User: How can a nanobody grip a mostly helical surface where charged side chains lie beside greasy ones? My target is a bacterial RelE/ParE family toxin from a type II toxin-antitoxin system.

Target: MRLEFNRQAASDISQIMDYYEGVAGEQLADEFYSELQAYLRKAADSPQKYSIREHGLRQVQLEKFPYHFLFRIVDDNTVRILVVRHHSRRPSLGLHRR

Starting nanobody: QVQLVESGGGMVQPGGSLRLSCAASGFTGRHVFLSWVRRAPGKGPEWVSDIRVRTGSTWYADSVKGRFTISRDNAKNTLYLQMNSLKPEDTALYYCARRGVTGILDPDHWGQGTQVTVSS

Here is the predicted structure of the unmutated complex.
Amino acid sequence: MRLEFNRQAASDISQIMDYYEGVAGEQLADEFYSELQAYLRKAADSPQKYSIREHGLRQVQLEKFPYHFLFRIVDDNTVRILVVRHHSRRPSLGLHRR
Amino acid sequence: QVQLVESGGGMVQPGGSLRLSCAASGFTGRHVFLSWVRRAPGKGPEWVSDIRVRTGSTWYADSVKGRFTISRDNAKNTLYLQMNSLKPEDTALYYCARRGVTGILDPDHWGQGTQVTVSS
């Protein structure tokens, strides 16, 4: 299926990469991006595999990095990423994004 | 402003090789990716490969991994796609594109494309 990104979710990814570059260097930021890209592809390929949670959103946890993203299926061909956030952030962060 | 101009397409027999070039300039921002994307006749766009400009890190679609190599000459501002072991399924219009951090889906700039035809 096709991936769309809420503008704030795109900003989330940019901020996380900036964070890792600042604290650990560009290599770790690229590793984060690689893992995120792999899990985004999995969600787009089989979005129904992921259970619906609160507010009709589905959650995908990364393995190596302490982040998850929330998405919804917006039609029979499109998945929309609403938020990419650290596990320690408030559970309500990004739930209202469209 | 971003400028993207592809070249190097042509006709080639199955098993052959081609090298595509993209003159690529005008990038801004910390997280810039350059991409090759292809569009086969009657099909939507298919992502082929990315390179991150700052680091040189590369990514490939499974369908081309081991056969295609993306690279960039920073001094010449030129992106390359070396395509080996070409198959009829690789026949497409090949675009050079610029992506932000969402990498997979939303190129914000496209070239005009260069045609690759793999046929006996």

Reply: It has to cover the nonpolar patches while finding partners for the polar groups it takes out of water. All structures and outcomes here are computed predictions, not measurements. Numbering runs sequentially along each chain, without an antibody scheme. I mark target residues as the toxin's; the rest are the nanobody's. Each round is compared with the current lead, initially your starting sequence.

User: Is I104M, in CDR3, favourable or unfavourable for binding?

Reply: Neither; it is predicted to be neutral. I104 rests against toxin Q37 and L40. The flexible methionine also reaches toxin I13, Y33 and L36 and adds a backbone hydrogen bond to toxin Q37, but the wider reach brings no evident benefit. Isoleucine stays.

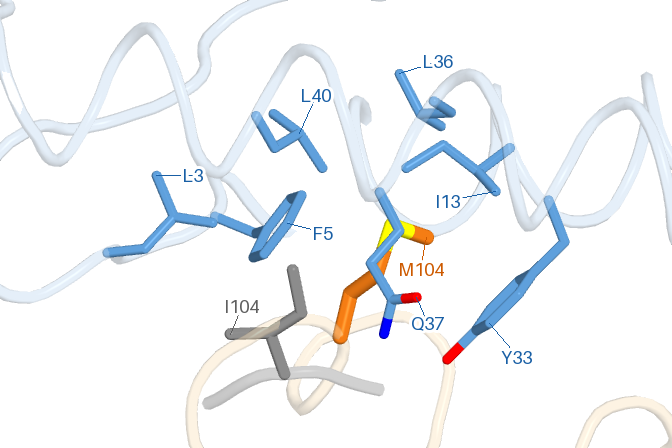
I104M near toxin I13, Y33, Q37 and L40, with the old side chain gray, the new one orange and toxin residues blue. In every panel, a dashed line is a polar contact in that particular model; the description keeps to bonds found in a majority of the models.

User: Would you keep T102I or drop it?

Reply: Either way; predicted binding hardly shifts. This CDR3 residue trades contact with toxin F5 for toxin A10, perhaps one nonpolar contact for an equivalent one. The current lead keeps threonine.

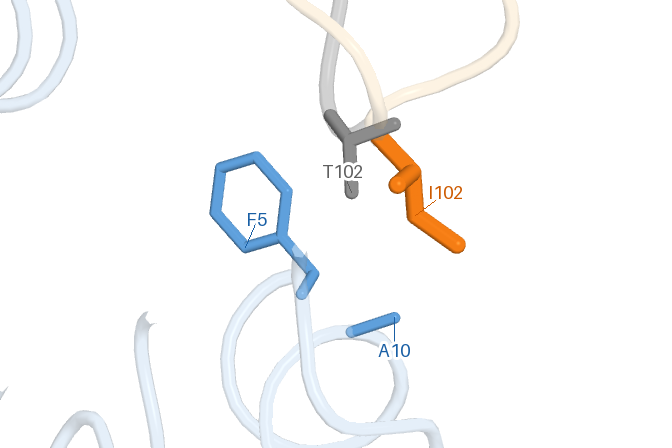
T102I beside toxin F5 and A10.

User: Do R52Y, T102F and I104V together help or hurt?

Reply: They hurt badly in the prediction and are dropped. In CDR2, R52 forms salt bridges with toxin E21 and D30, while T102 meets toxin F5 and I104 meets toxin Q37 and L40. The variant cannot be placed reliably. Losing arginine's charge is a plausible cause, though no swap is isolated.

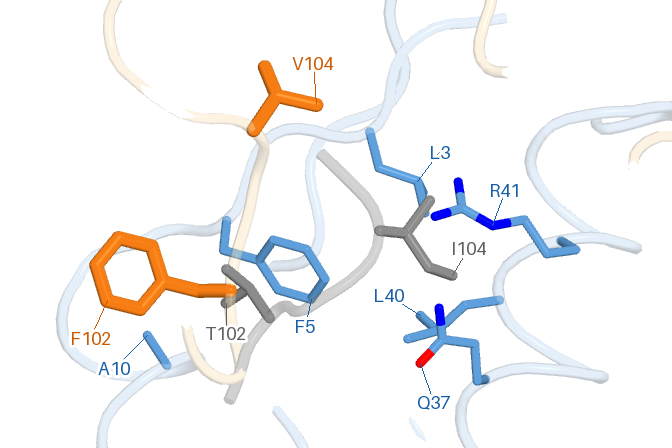
T102F and I104V near toxin F5, A10, Q37 and L40.

User: Does combining F33M, S57G and V101P improve binding, or is it a liability?

Reply: It's a predicted liability, so the current lead stands. F33 in CDR1 lies against toxin Y33, S57 in CDR2 hydrogen-bonds to toxin D30, and V101 in CDR3 touches toxin A10 and I13. The new pose is uncertain; the lost ring, lost hydroxyl or stiffer backbone could each matter.

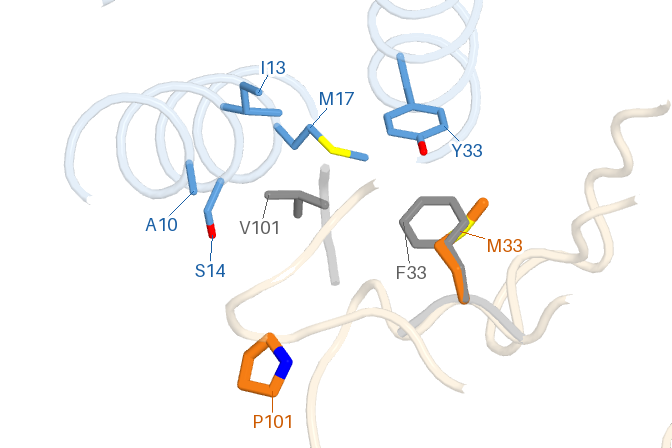
V101P and F33M, overlaid on the earlier design's pose, near toxin A10, I13 and Y33.

User: Is T55M, in CDR2, favourable or unfavourable?

Reply: Neither; it looks neutral in the model. Methionine still touches toxin E26 but gives up threonine's hydrogen bond to toxin D30. R54 loses its salt bridge to toxin E26 while R52 gains contact there, possibly compensating. The swap is not adopted.

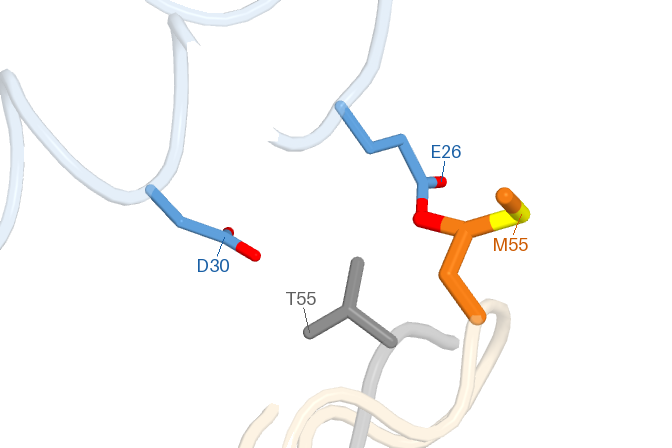
T55M beside toxin E26 and D30.

User: Would you keep or drop H31Y, in CDR1?

Reply: Keep it; predicted binding improves. Histidine touches toxin S14 and M17 and hydrogen-bonds to toxin D18. Tyrosine lies along toxin M17, D18 and E21, hydrogen-bonding to that aspartate's side chain and backbone. Its larger, hydroxyl-tipped ring seems to suit this partly greasy, partly acidic helix. Framework W47 also gains contact with toxin R41. This becomes the current lead.

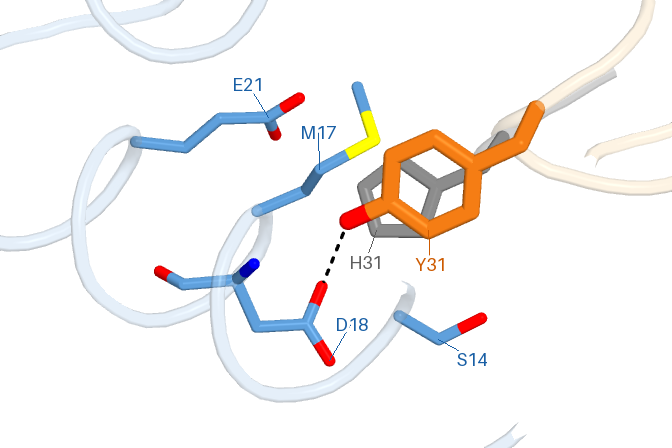
H31Y beside toxin S14, M17, D18 and E21.

User: Does T55S help or hurt?

Reply: Neither, by prediction. Serine keeps the hydrogen bond to toxin D30 and the contact with toxin E26, so threonine's methyl group appears dispensable. The current lead is unchanged.

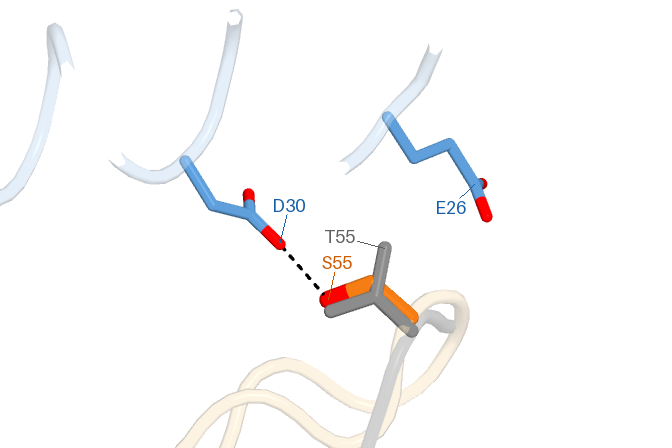
T55S beside toxin E26 and D30.

User: Do Y31K, T55H and S57D improve binding, or are they a liability?

Reply: They're a severe predicted liability and are discarded. They replace the hydroxyl-bearing residues that bond to toxin D18 and D30, and no dependable pose emerges. An aspartate at 57 could repel toxin D30, but the blame cannot be apportioned.

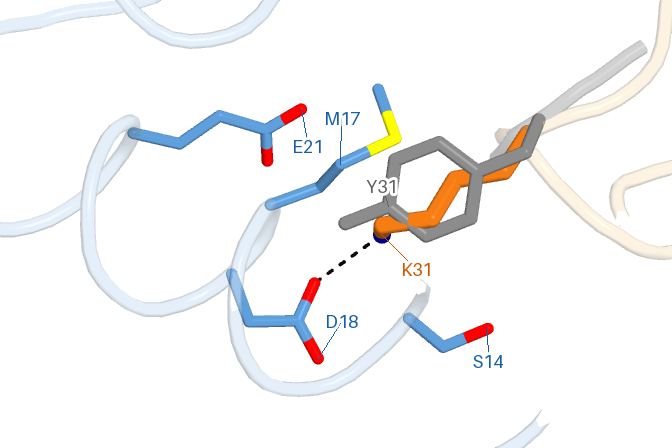
Y31K near toxin S14, M17, D18 and E21.

User: Are G100T, V101P and D106N, all in CDR3, favourable or unfavourable?

Reply: Unfavourable, as modelled. Proline loses valine's contact with toxin I13, and position 100 has no stable partner before or after. N106 gains a hydrogen bond to the backbone of toxin L3, apparently too little to offset lost packing or altered loop shape. None is retained.

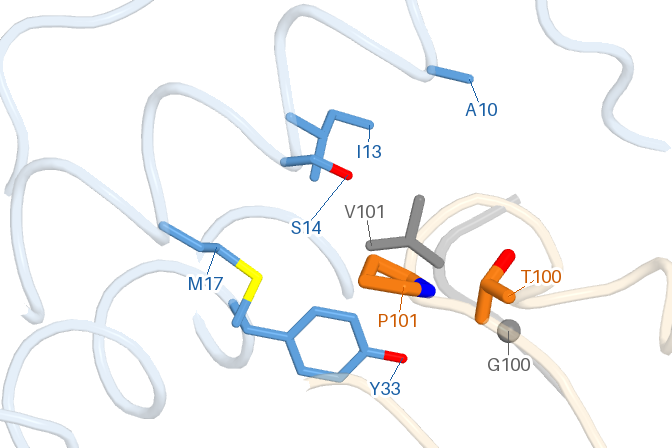
V101P and G100T near toxin A10, I13, M17 and Y33.

User: Would you keep I104L or drop it?

Reply: Either way; expected binding is about the same. In the current lead, I104 only grazes toxin Q37 and R41. Leucine makes a backbone hydrogen bond to the former and leans on the latter. The position seems tolerant of similarly sized nonpolar side chains, and isoleucine stays.

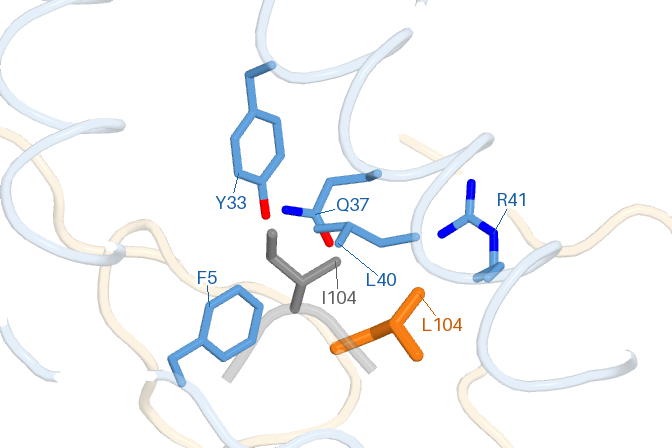
I104L near toxin Q37, L40 and R41.

User: Do V32I, R54G and T55S help or hurt?

Reply: They help, the prediction says, and all enter the current lead. Position 32 in CDR1 has no lasting toxin contact either way. In CDR2, G54 surrenders arginine's salt bridge with toxin E26, S55 keeps the hydrogen bond to toxin D30, and W59 gains contact with that aspartate. These contacts don't readily explain the gain. T55S alone looks neutral, so the other swaps may help the loops settle.

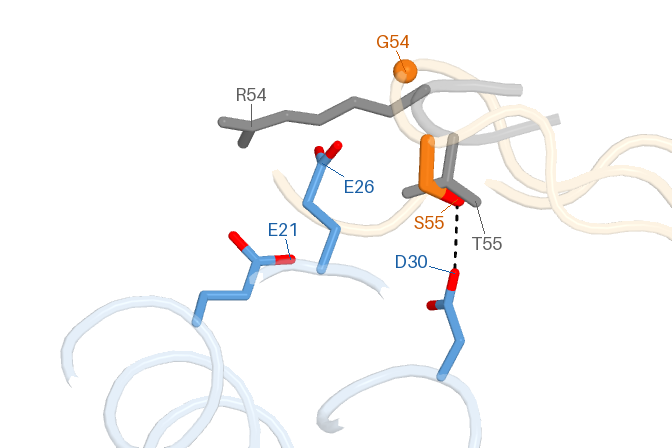
T55S and R54G near toxin E21, E26 and D30.

User: Does T102Y improve binding, or is it a liability?

Reply: It's a liability in the model. Threonine touches toxin F5 and A10; tyrosine keeps only the latter, although I104 picks up toxin F5, L36 and L40. The ring may be too bulky for threonine's place, and T102 stays.

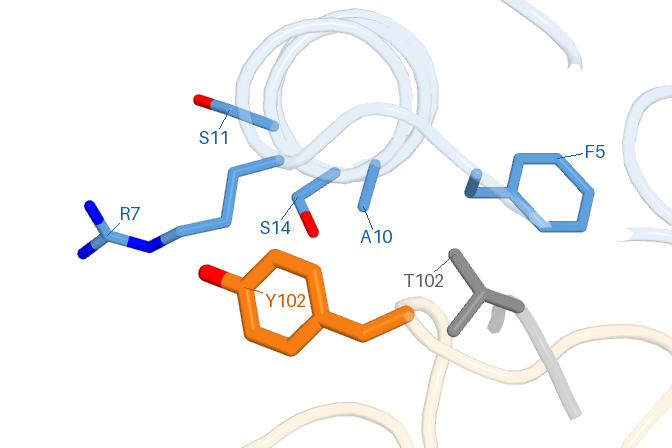
T102Y near toxin F5, R7, A10 and S11.

User: Is R30Y, in CDR1, favourable or unfavourable?

Reply: Strongly unfavourable for predicted binding, so it is rejected. R30 forms salt bridges with toxin D18 and E21, which a neutral tyrosine cannot do, and the variant has no trustworthy placement. This lone swap suggests that the charge pairing anchors the interface.

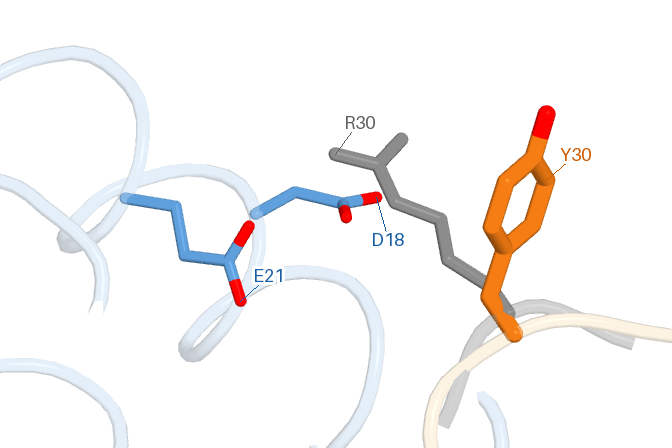
R30Y near toxin D18 and E21.

User: Would you keep R30K or drop it?

Reply: Either way; computed binding holds steady. Lysine preserves the salt bridges with toxin D18 and E21, suggesting that positive charge matters more here than arginine's shape. The current lead retains R30.

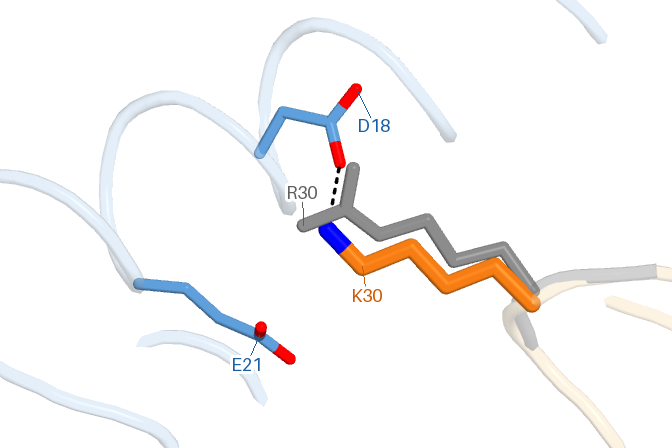
R30K near toxin D18 and E21.

User: Does Y31H help or hurt?

Reply: It hurts predicted binding. Histidine hydrogen-bonds to toxin D18, E21 and the S14 backbone, but loses tyrosine's packing against those acids and its bond to the toxin D18 backbone. S55 and S57 also lose their hydrogen bonds to toxin D30. Tyrosine stays, now favoured in both directions.

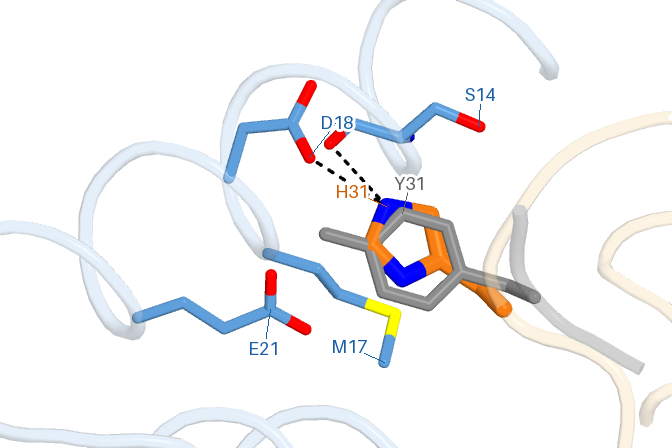
Y31H beside toxin S14, M17, D18 and E21.

User: Do R30K, G100T and V101P improve binding, or are they a liability?

Reply: They're a computed liability and are left out. K30 keeps the salt bridges, but T100 loses glycine's faint touch on toxin Y33, position 101 shifts from toxin I13 to S14, and T102 leaves toxin F5. Since R30K alone looks neutral, the CDR3 pair is the likelier cause.

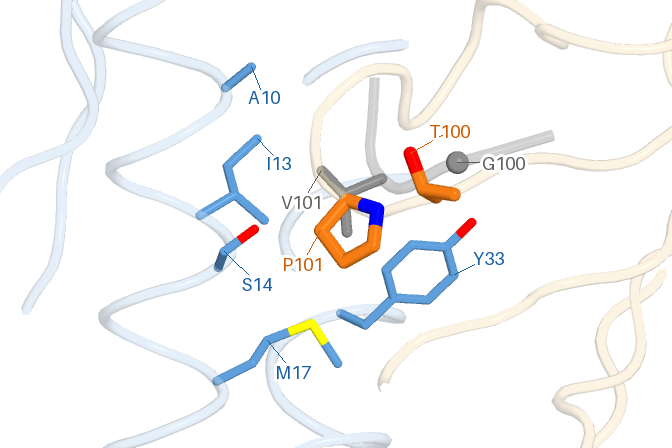
V101P and G100T near toxin I13, S14 and Y33.

User: Is G54F favourable or unfavourable?

Reply: Unfavourable, by prediction. Glycine just brushes toxin E26, and phenylalanine finds no consistent partner. The ring may be left exposed, or CDR2 may need glycine's backbone freedom; the contacts don't settle it. G54 stays.

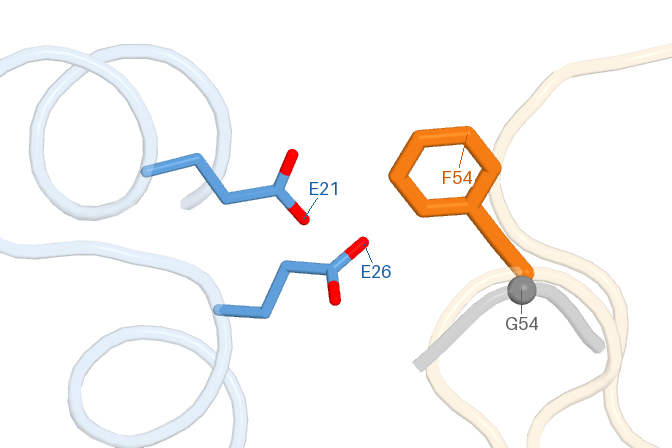
G54F near toxin E21 and E26.

User: Would you keep V101L or drop it?

Reply: Keep it; predicted binding improves greatly. Valine touches only toxin I13, whereas leucine reaches toxin I13, S14, M17 and Y33, with a backbone hydrogen bond to that tyrosine. The longer side chain probably fills a largely nonpolar hollow between helices. Elsewhere, D50 gains a salt bridge with toxin R41, and R99 hydrogen-bonds to toxin Q37, though it nears the like charge of toxin R41. Y31 loses some packing. This is now the current lead.

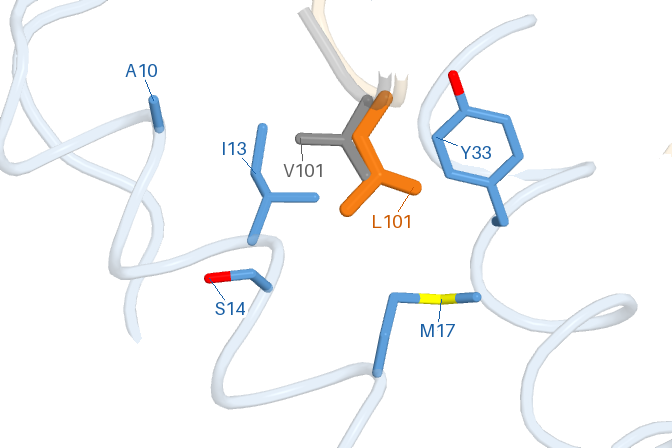
V101L among toxin I13, S14, M17 and Y33.

User: Do Y31R, F33Y and R52A help or hurt?

Reply: They hurt severely in the model and are not kept. R31 forms salt bridges with toxin D18 and E21 in place of tyrosine's hydrogen bonds, and the nanobody's new Y33 bonds to toxin D30. But A52 forfeits salt bridges with toxin E21, E26 and D30, while D50 loses toxin R41 and S57 loses toxin D30. Removing R52 is a reasonable suspect, though it is never swapped alone.

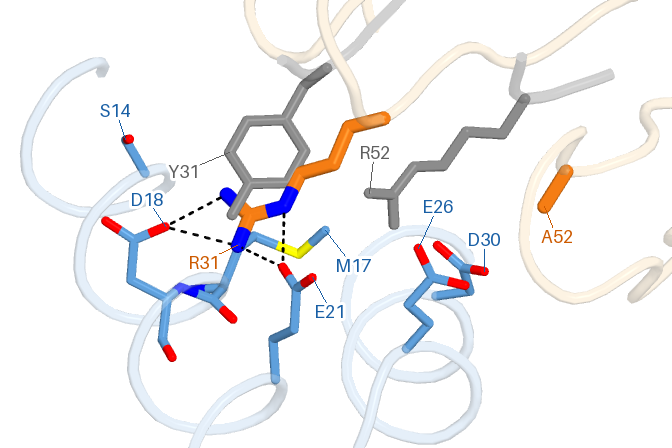
Y31R and R52A near toxin M17, D18, E21, E26 and D30.

User: Which design comes out best overall?

Reply: The one carrying H31Y, V32I, R54G, T55S and V101L. It is predicted to bind far better than the start, with a confidently modelled interface.

Final nanobody: QVQLVESGGGMVQPGGSLRLSCAASGFTGRYIFLSWVRRAPGKGPEWVSDIRVGSGSTWYADSVKGRFTISRDNAKNTLYLQMNSLKPEDTALYYCARRGLTGILDPDHWGQGTQVTVSS

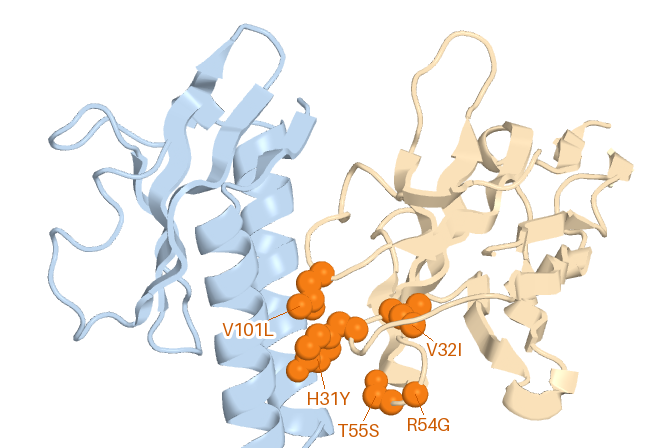
The final complex, with the toxin pale blue, the nanobody pale orange and side chains that differ from the start as orange spheres.

User: What does this target want from a binder?

Reply: The predictions favour positive charge facing the toxin's acids: arginine or lysine at 30 for toxin D18 and E21, and probably arginine at 52 for toxin E21, E26 and D30. They prefer tyrosine at 31, along toxin M17, D18 and E21. Small hydroxyl side chains at 55 and 57 suit toxin D30, though 55 also tolerates methionine. F33 meets toxin Y33, W59 meets toxin D30 and S34, and W47 and D50 meet toxin R41, but their individual worth is untested.

For the nonpolar surface, they favour leucine at 101 against toxin I13, M17 and Y33, a modest side chain at 102 near toxin F5 and A10, and isoleucine, leucine or methionine at 104 near toxin Q37 and L40.

They argue against losing the charge at 30, and against tyrosine at 102 or phenylalanine at 54, where glycine serves well. Every combination that removes R52 or puts proline at 101 also fares worse, so both are best avoided, although neither is tested alone.